# Side-chain swaps in a nanobody against a Methylophilus DUF2796 domain-containing protein

Target sequence: MRVRFSLFLVLLSVIHPHCHAHESQQALVRLVETDDSLCLAHGGKMVSLQLTEAAMSVDQSPVEVWIDRWFMQVQTADHTRHVLTPEVPETELGCSHSIAGPQHWTLGTIKRLPVAGAPYRKD

Starting nanobody sequence: EVQLVESGGGLVQPGRSLTLSCAASGSISSTDALGWYRQAPGKQRELVAAIFLTITTYADSVKGRFTISRDNAKNSIYLQMNSLRPEDTALYYCAREAFSGGWRYYWGQGTQVTVSS

Computed backbone of the complex, before any changes:
């Protein structure tokens, strides 16, 4: 498993709201691009899903994120679940330019998971 | 671990054709991207052709001469190479970019294509 940190582009518009108010000033996760020798060979960058510093500093509970992969602007069947924690705050999704052409990811549902043994969730 | 095994390379005269095959030792998801790369001595490895679903991509130097195809039932892809030229001489690699179960990249060991009089 590789862990990478990079300058970050915040995609606040992709975080879909729930029925309840939350701390909307801060995104829980972001997509980041970093240089990677394999990805650069195809003219792209590594795209990773990363837990934000704000998400880690206030609440240690895991963050579940569902991700869709798009290839050349067409949604693929890849709909994947990722769980981020302060201990594992980042996961690689793939190159922004696959061997077959450009691709990107969009964030689906994002939510905090209950800590094991927690008696009740605020939601 | 999925292995990729290329075959079909050889020595051919300019203007002739070859078909390369790449067989995977395990299941290939329909959402994987598959392709062919080549590397000539002293040069960087370059993408030749790739396929994802119904979408194909070709290097400019091979458009109109090479065709990539995929047979999911046989876990295989093919590269039909027509009107071969000496500059097509290279070691040709099959590649698979997989996403199911985590992002991974798989390479074959290559098959040599030599185009010479």
């Amino acid at each position: 498993m590789r862990v990478r940190f990079s300058l970050f582009l915040v995609l606040l518009s992709v975080i879909h709201p729930h029925c309840h108010a939350h701390e909307s000033q801060q995104a829980l996760v972001r997509l980041v691009e970093t240089d990677d020798s394999l990805c650069l060979a195809h003219g792209g960058k590594m795209v990773s899903l990363q837990l934000t510093e704000a998400a880690m500093s206030v609440d240690q509970s895991p963050v579940e994120v569902w991700i869709d992969r798009w290839f050349m602007q067409v949604q693929t069947a890849d709909h994947t679940r990722h769980v981020l924690t302060p201990e594992v705050p980042e996961t690689e999704l793939g190159c922004s330019h696959s061997i077959a052409g450009p691709q990107h990811w969009t964030l689906g549902t994002i939510k905090r998971l209950p800590v094991a043994g927690a008696p009740y969730r605020k939601d | 671990e999925v292995q990729l095994v290329e075959s079909g390379g050889g020595l051919v005269q300019p203007g002739r054709s070859l078909t390369l095959s790449c067989a995977a030792s395990g299941s290939i998801s329909s959402t994987d991207a598959l392709g062919w790369y080549r590397q000539a001595p002293g040069k960087q490895r370059e993408l030749v052709a790739a396929i994802f679903l119904t979408i194909t991509t070709y290097a400019d130097s091979v458009k109109g001469r090479f065709t990539i195809s995929r047979d999911n039932a046989k876990n295989s892809i093919y590269l039909q190479m027509n009107s071969l030229r000496p500059e097509d001489t290279a070691l040709y690699y099959c590649a698979r970019e997989a996403f199911s179960g985590g992002w991974r990249y798989y390479w074959g060991q290559g098959t040599q294509v030599t185009v010479s009089s």

The site on the target, a DUF2796 domain-containing protein from Methylophilus, included a loop bearing Ser98, Ile99 and Ala100 and a helix bearing Leu38 and His42. It also took in strand residues such as Met46, Arg69, Phe71 and Leu93 to Cys95, and a loop running from Met72 to Asp78. The starting binder met this surface with its CDR loops and framework Tyr37. Residues are numbered sequentially along each chain, not by an antibody scheme. Nothing was measured in a laboratory: all structures and outcomes were computed predictions.

## The target's Asp78, Ile99 and Phe71 patches

The first mutant, p.Thr31Ser, changed a CDR1 threonine that lay against target Ala77 and Asp78 and hydrogen-bonded to Asp78 and, through its backbone, Arg69. Under this swap, the predicted interface became neither stronger nor weaker. Serine kept the hydrogen bonds but lost the packing, suggesting that the threonine methyl added little. The starting design remained the running best.

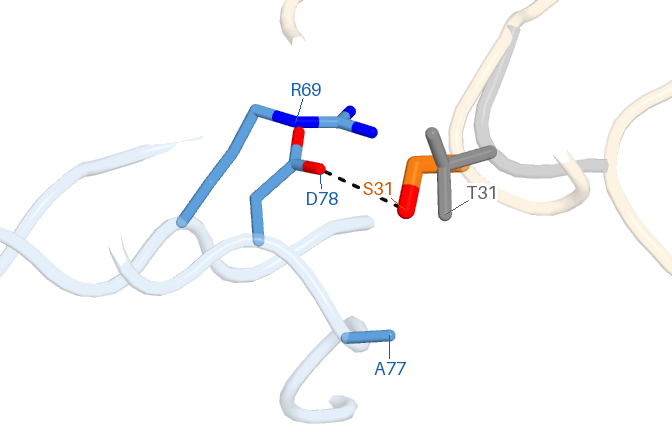
Binder swap p.Thr31Ser, with the old side chain in gray, the new one in orange, and target Arg69, Ala77 and Asp78 in blue. Here and below, any dashes link polar atoms that lie close in one sampled model; the text counts only contacts that most of the models share.

The swap p.Ala95Met replaced a CDR3 alanine that only grazed target Ile99. It was likely a large improvement in modelled binding, and it was carried forward. Methionine settled against Ile99, plausibly filling a gap with its flexible, nonpolar chain. Elsewhere, binder Phe99 gained contact with target Trp105, while binder Tyr37 and Trp103 lost packing with target Ile99 and Leu38, respectively. Binder Thr57 also lost its hydrogen bond to target Ala100.

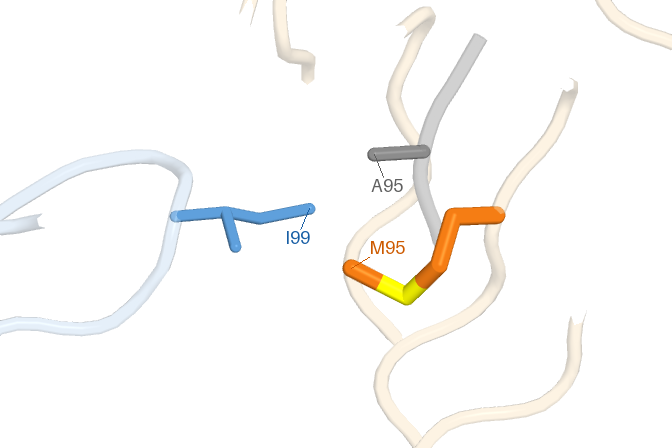
Binder swap p.Ala95Met beside target Ile99.

In CDR2, p.Thr54Ser + p.Ile55Tyr changed a threonine with no lasting target contact and an isoleucine resting on target Phe71 and Met72. With this pair, the binder was predicted to bind more tightly, and the mutant became the running best. Ser54 stayed clear of the target and Tyr55 had the same partners as isoleucine, so the contacts did not explain the gain or assign it to either swap.

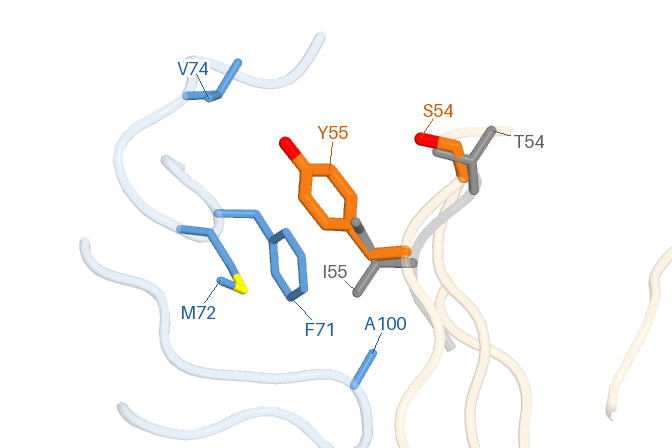
Binder swaps p.Thr54Ser + p.Ile55Tyr with target Phe71, Met72, Val74 and Ala100.

Next, p.Met95Tyr replaced the methionine lying against target Ile99. After this swap, the computed affinity was far lower, and Met95 was retained. Tyrosine still reached Ile99, and binder Thr31 gained a hydrogen bond to target Asp78. The contacts gave no clear cause, though a rigid ring with a polar tip may fit this space less well than a flexible chain.

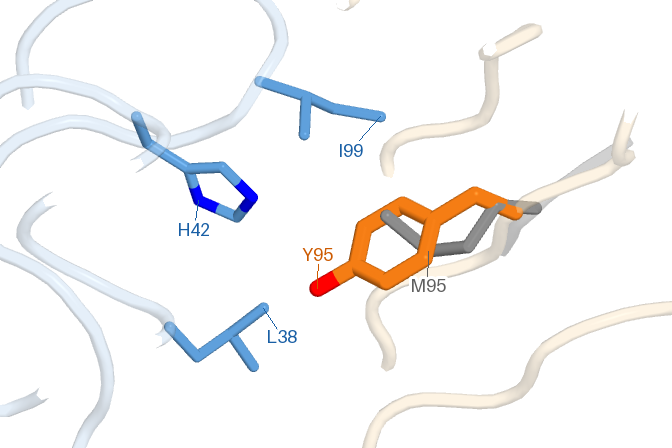
Binder swap p.Met95Tyr with target Leu38, His42 and Ile99.

## The target's Arg69 surface and neighbouring loops

The mutant p.Phe99Leu altered a CDR3 phenylalanine that sat against target Arg69, Gln103 and Trp105. For this variant, predicted binding deteriorated sharply, and the swap was dropped. Leucine kept only Arg69, and a new hydrogen bond from binder Glu97 to target Ser98 did not compensate. The broad aromatic ring probably spanned a surface that a smaller, branched side chain could not.

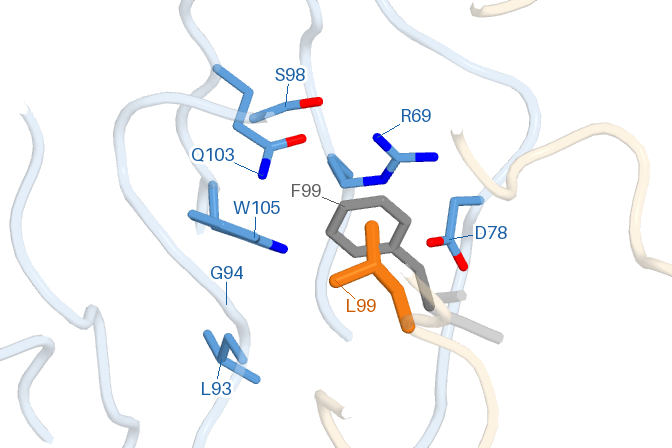
Binder swap p.Phe99Leu with target residues including Arg69, Gln103 and Trp105.

In p.Ala33Ser + p.Ile51Thr, the original CDR1 alanine contacted target Ile99, and the CDR2 isoleucine just brushed target Ala100. In terms of predicted binding, the pair was neither a gain nor a loss relative to the running best, and it was not kept. Both contacts persisted, suggesting that modestly sized polar residues could be accommodated here.

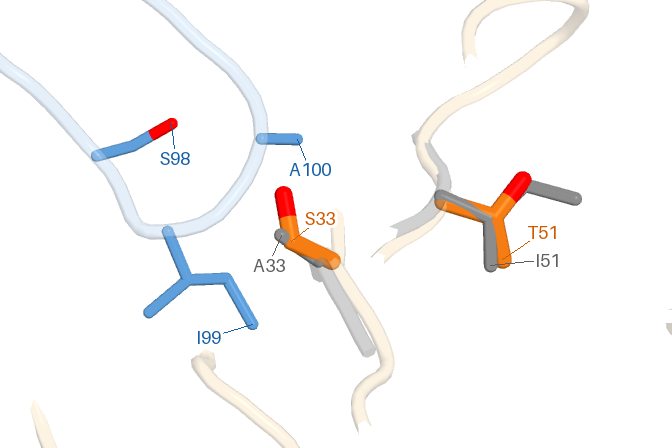
Binder swaps p.Ala33Ser + p.Ile51Thr with target Ser98, Ile99 and Ala100.

The swap p.Ser100Arg lengthened a CDR3 residue that had only marginal contact with target Asp78 and Thr80. Under it, the modelled interface was about as strong as before, and serine stayed. Arginine lay against Asp78 and formed a salt bridge with it, while binder Thr31 gained a hydrogen bond to the same aspartate. The cost of desolvating the charges and ordering a long side chain may have cancelled the benefit.

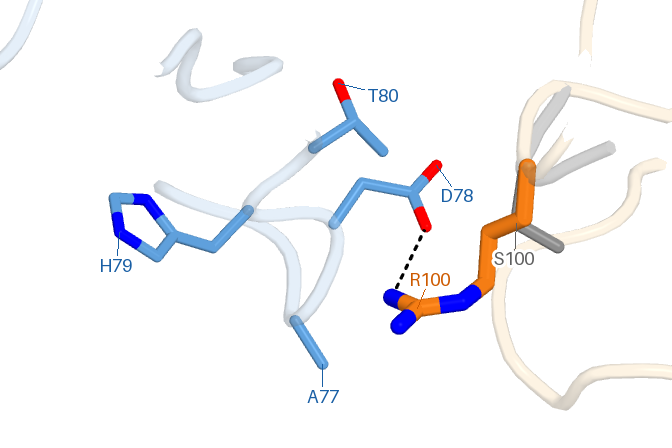
Binder swap p.Ser100Arg with target Ala77, Asp78, His79 and Thr80.

The mutant p.Tyr55Val shortened the CDR2 side chain resting on target Phe71 and Met72. It was likely a wash for computed affinity, leaving the running best unchanged. Valine reached the same partners, so this hydrophobic patch did not seem to require an aromatic ring.

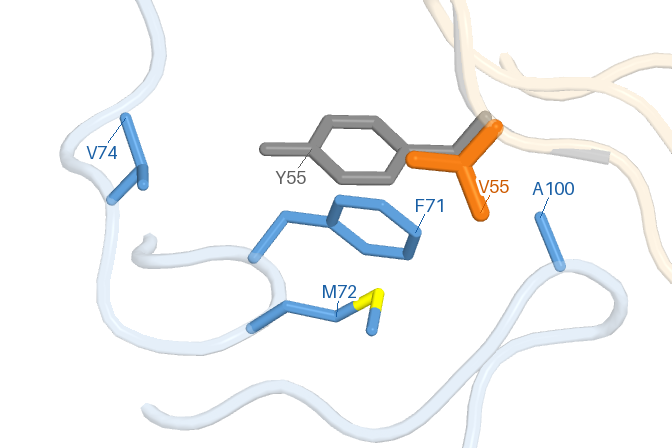
Binder swap p.Tyr55Val with target Phe71, Met72, Val74 and Ala100.

The pair p.Phe99Arg + p.Ser100Tyr replaced both the ring against target Arg69, Gln103 and Trp105 and the serine skimming target Asp78 and Thr80. With these swaps, the modelled binder appeared to bind far less tightly, and neither was kept. Arg99 only grazed target Asp78, Thr80 and Leu93, and Tyr100 found no stable partner. Loss of the phenylalanine contacts was a plausible cause, although this mutant did not separate the swaps.

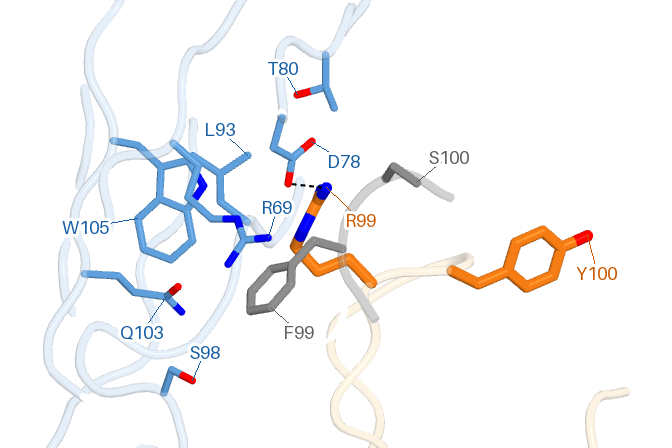
Binder swaps p.Phe99Arg + p.Ser100Tyr with target residues including Arg69, Asp78, Gln103 and Trp105.

In p.Phe99Arg + p.Tyr105Gln, the same phenylalanine was exchanged along with a CDR3 tyrosine that leaned on target Leu38. After these swaps, the expected affinity was much lower, and the running best stood. Both new side chains made only glancing contacts, and binder Thr31 lost its packing with target Ala77. Flexible polar chains probably replaced the aromatic surfaces poorly, but the share of Gln105 in the loss was unknown.

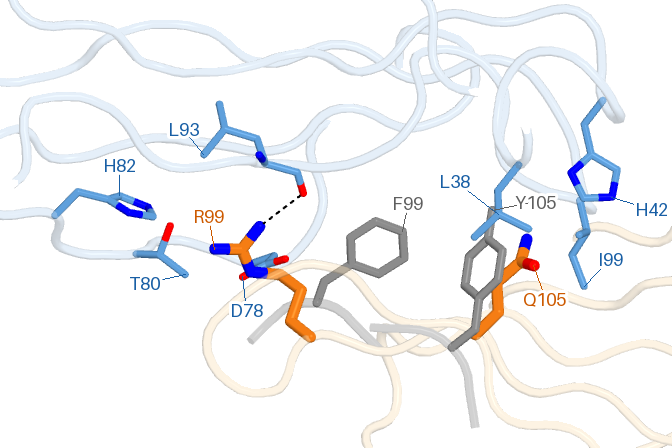
Binder swaps p.Phe99Arg + p.Tyr105Gln with target residues including Leu38, His42, Asp78 and Leu93.

## CDR2 against target Phe71

The swap p.Phe52Leu changed a CDR2 ring in contact with target Phe71 and Thr76. For this mutant, predicted binding improved, and it became the running best. Leucine kept Phe71 and traded Thr76 for target Ala100, perhaps because a smaller nonpolar side chain fitted better beside that loop. Binder Trp103 regained target Leu38, and binder Thr31 exchanged its packing with target Ala77 and Asp78 for a hydrogen bond to Asp78. Binder Glu97 lost its packing with target Ile99.

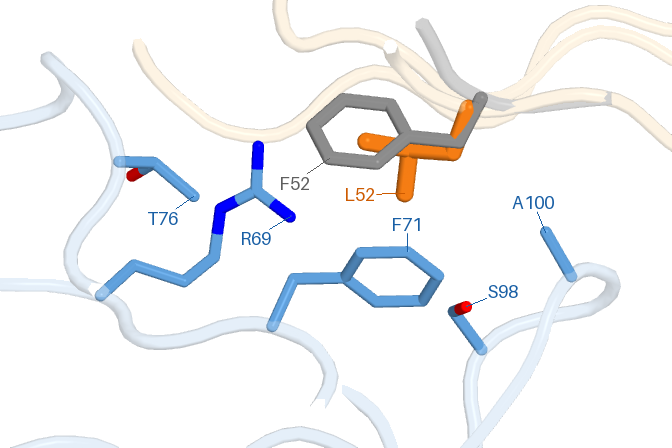
Binder swap p.Phe52Leu with target Arg69, Phe71, Thr76, Ser98 and Ala100.

The mutant p.Tyr55Ile restored the starting residue where tyrosine met target Phe71 and Met72. In terms of computed binding, it was roughly level with the running best, so Tyr55 stayed. Isoleucine made the same contacts. This hinted that Ser54 had contributed to the earlier paired gain, although that swap was never tested alone and position 52 had since changed.

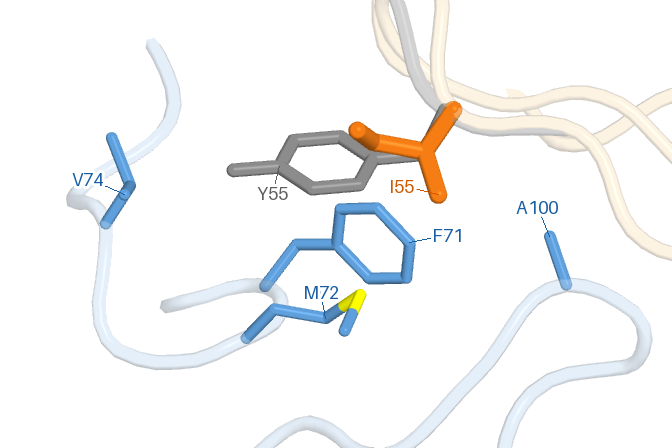
Binder swap p.Tyr55Ile with target Phe71, Met72, Val74 and Ala100.

## CDR3 along the target's Leu93 strand

Applied alone, p.Phe99Arg removed the ring that lay against target Arg69, Gln103 and Trp105. Under this swap, the predicted interface became far weaker, and phenylalanine was retained. Arginine gave up those contacts for a hydrogen bond to the backbone of target Leu93, and binder Glu97 gained one to target Ser98. These bonds apparently could not replace aromatic packing, and a positive charge near target Arg69 may have added to the cost.

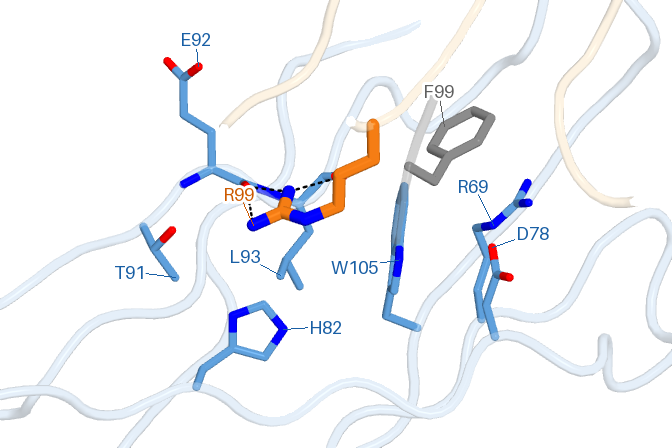
Binder swap p.Phe99Arg with target residues including Arg69, Leu93 and Trp105.

The swap p.Trp103Gln replaced a CDR3 tryptophan that bridged target Leu38, Cys39, Met46, Leu93, Gly94 and Cys95. It was likely a setback for modelled binding and was not adopted. Glutamine stayed against Gly94 and Cys95, hydrogen-bonded to the Cys95 backbone and formed a main-chain hydrogen bond with Leu93, but it lost the helix and Met46. Binder Tyr37 also lost its bond to target His42. The broad indole probably mattered more than extra polar links.

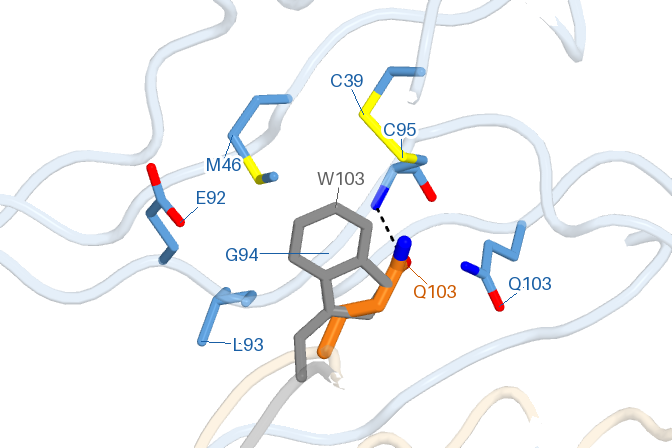
Binder swap p.Trp103Gln with target residues including Cys39, Met46, Leu93, Gly94 and Cys95.

## The target's Ser98 to Ala100 loop

The mutant p.Ala50Trp enlarged a CDR2 alanine that sat against target Ile99 and Ala100. With it, the binder was predicted to bind much less tightly, and the swap was discarded. The complex could not be modelled reliably, so no new contacts could be assigned. Most likely the indole had no room so close to the loop.

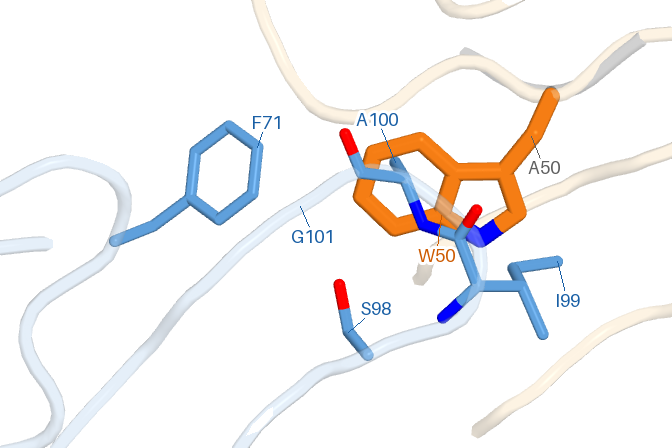
Binder swap p.Ala50Trp, laid onto the earlier design's pose, with target Phe71 and Ser98 to Gly101.

The pair p.Ala50Leu + p.Leu52Tyr changed that same alanine and the leucine touching target Phe71 and Ala100. After these swaps, the computed affinity was far lower, and the running best was unchanged. Again the binder's placement was too uncertain to interpret. Crowding near the loop was a reasonable inference, but either swap or both could have caused it.

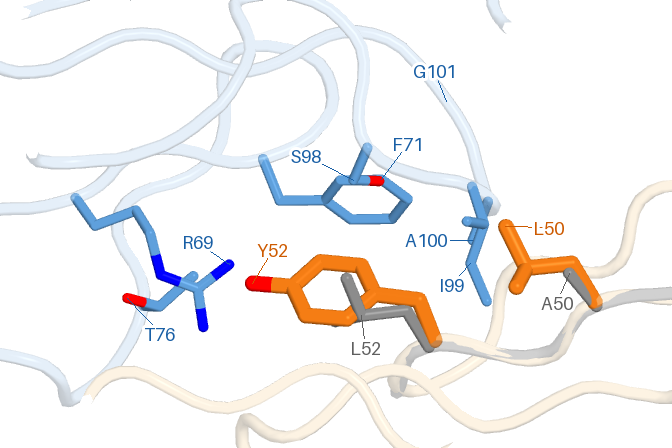
Binder swaps p.Ala50Leu + p.Leu52Tyr, laid onto the earlier design's pose, with target residues including Phe71, Ile99 and Ala100.

In CDR1, p.Ala33Glu replaced the alanine adjoining target Ile99. For this variant, predicted binding deteriorated greatly, and alanine stayed. Glutamate lay against target Ser98 and Ile99 and hydrogen-bonded to Ser98 and the backbone of Ile99 and Ala100. However, binder Ala50 and Leu52 lost target Ala100, and binder Tyr37 lost its bond to target His42. Burying a charge and disturbing these neighbours probably cost more than the new bonds returned.

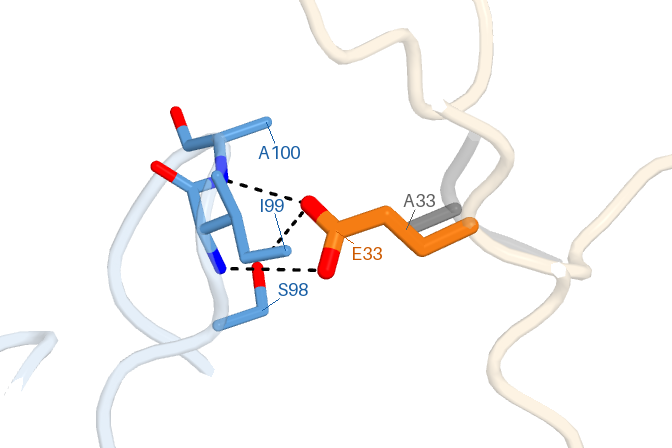
Binder swap p.Ala33Glu with target Ser98, Ile99 and Ala100.

## The target's Met46, Arg69 and Phe71 surfaces

The mutant p.Phe99Lys + p.Trp103Leu exchanged the ring against target Arg69, Gln103 and Trp105 and the indole spanning the target's helix, Met46 and Leu93 strand. In terms of expected binding, it was a step backward from the running best and was not kept. Lysine formed a salt bridge with target Asp78 instead, and leucine held only Met46. Lost aromatic packing was the likely cause, though the contacts did not clearly explain why the decline was milder than with other swaps of binder Phe99.

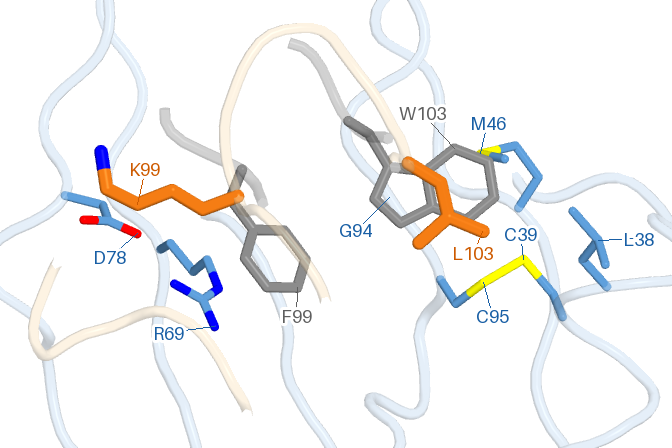
Binder swaps p.Phe99Lys + p.Trp103Leu with target residues including Leu38, Met46, Arg69 and Asp78.

On its own, p.Leu52Tyr replaced the leucine contacting target Phe71 and Ala100. Under this swap, the modelled interface became much weaker, and leucine was retained. Tyrosine kept Phe71 but lost Ala100, and binder Trp103 lost target Cys39, although binder Thr31 and Glu97 gained contacts. Since phenylalanine had also fared worse than leucine, a ring seemed to fit less well here, and the hydroxyl may have added a further penalty.

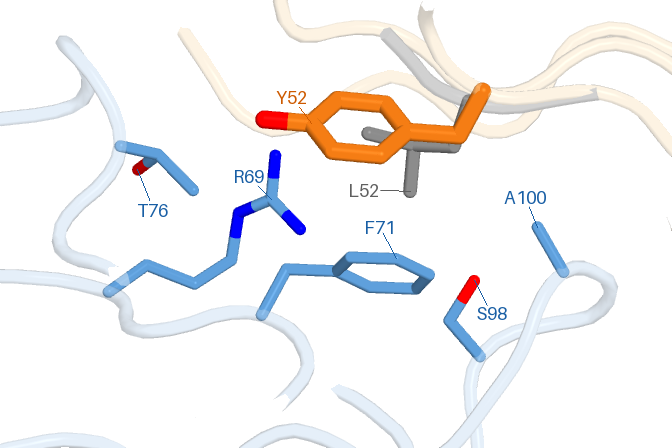
Binder swap p.Leu52Tyr with target Arg69, Phe71, Thr76, Ser98 and Ala100.

## The whole interface

The best design overall carried p.Phe52Leu + p.Thr54Ser + p.Ile55Tyr + p.Ala95Met. It was predicted to bind far better than the starting nanobody, and its interface was modelled with confidence.

Final nanobody sequence: EVQLVESGGGLVQPGRSLTLSCAASGSISSTDALGWYRQAPGKQRELVAAILLSYTTYADSVKGRFTISRDNAKNSIYLQMNSLRPEDTALYYCMREAFSGGWRYYWGQGTQVTVSS

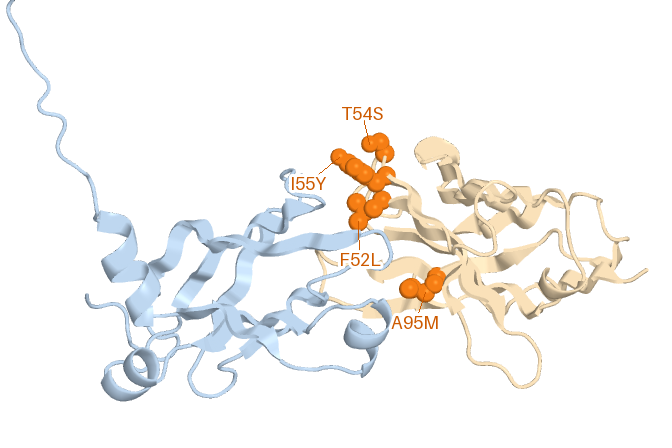
The whole final complex, with the target in pale blue, the binder in pale orange and the side chains that differ from the start as orange spheres.

The predictions favored a binder that surrounded target Ile99 and Ala100 with nonpolar side chains of matching size. That meant a flexible methionine at binder position 95, leucine rather than a ring at 52, alanine at 50 and a small residue at 33. They also favored aromatics in CDR3, with Phe99 against target Arg69, Gln103 and Trp105, and binder Trp103 reaching from the target's helix to its Leu93 strand. Binder Thr31, Tyr37 and Glu97 supplied hydrogen bonds, although the latter two were never varied. Binder position 55 accepted tyrosine, valine or isoleucine, while 31 tolerated serine and 100 tolerated arginine.

The predictions disfavored tryptophan at binder position 50, tyrosine at 52 or 95, glutamate at 33, and every tested replacement of Phe99 or Trp103. Added hydrogen bonds and salt bridges did not rescue predicted binding when close nonpolar packing was given up.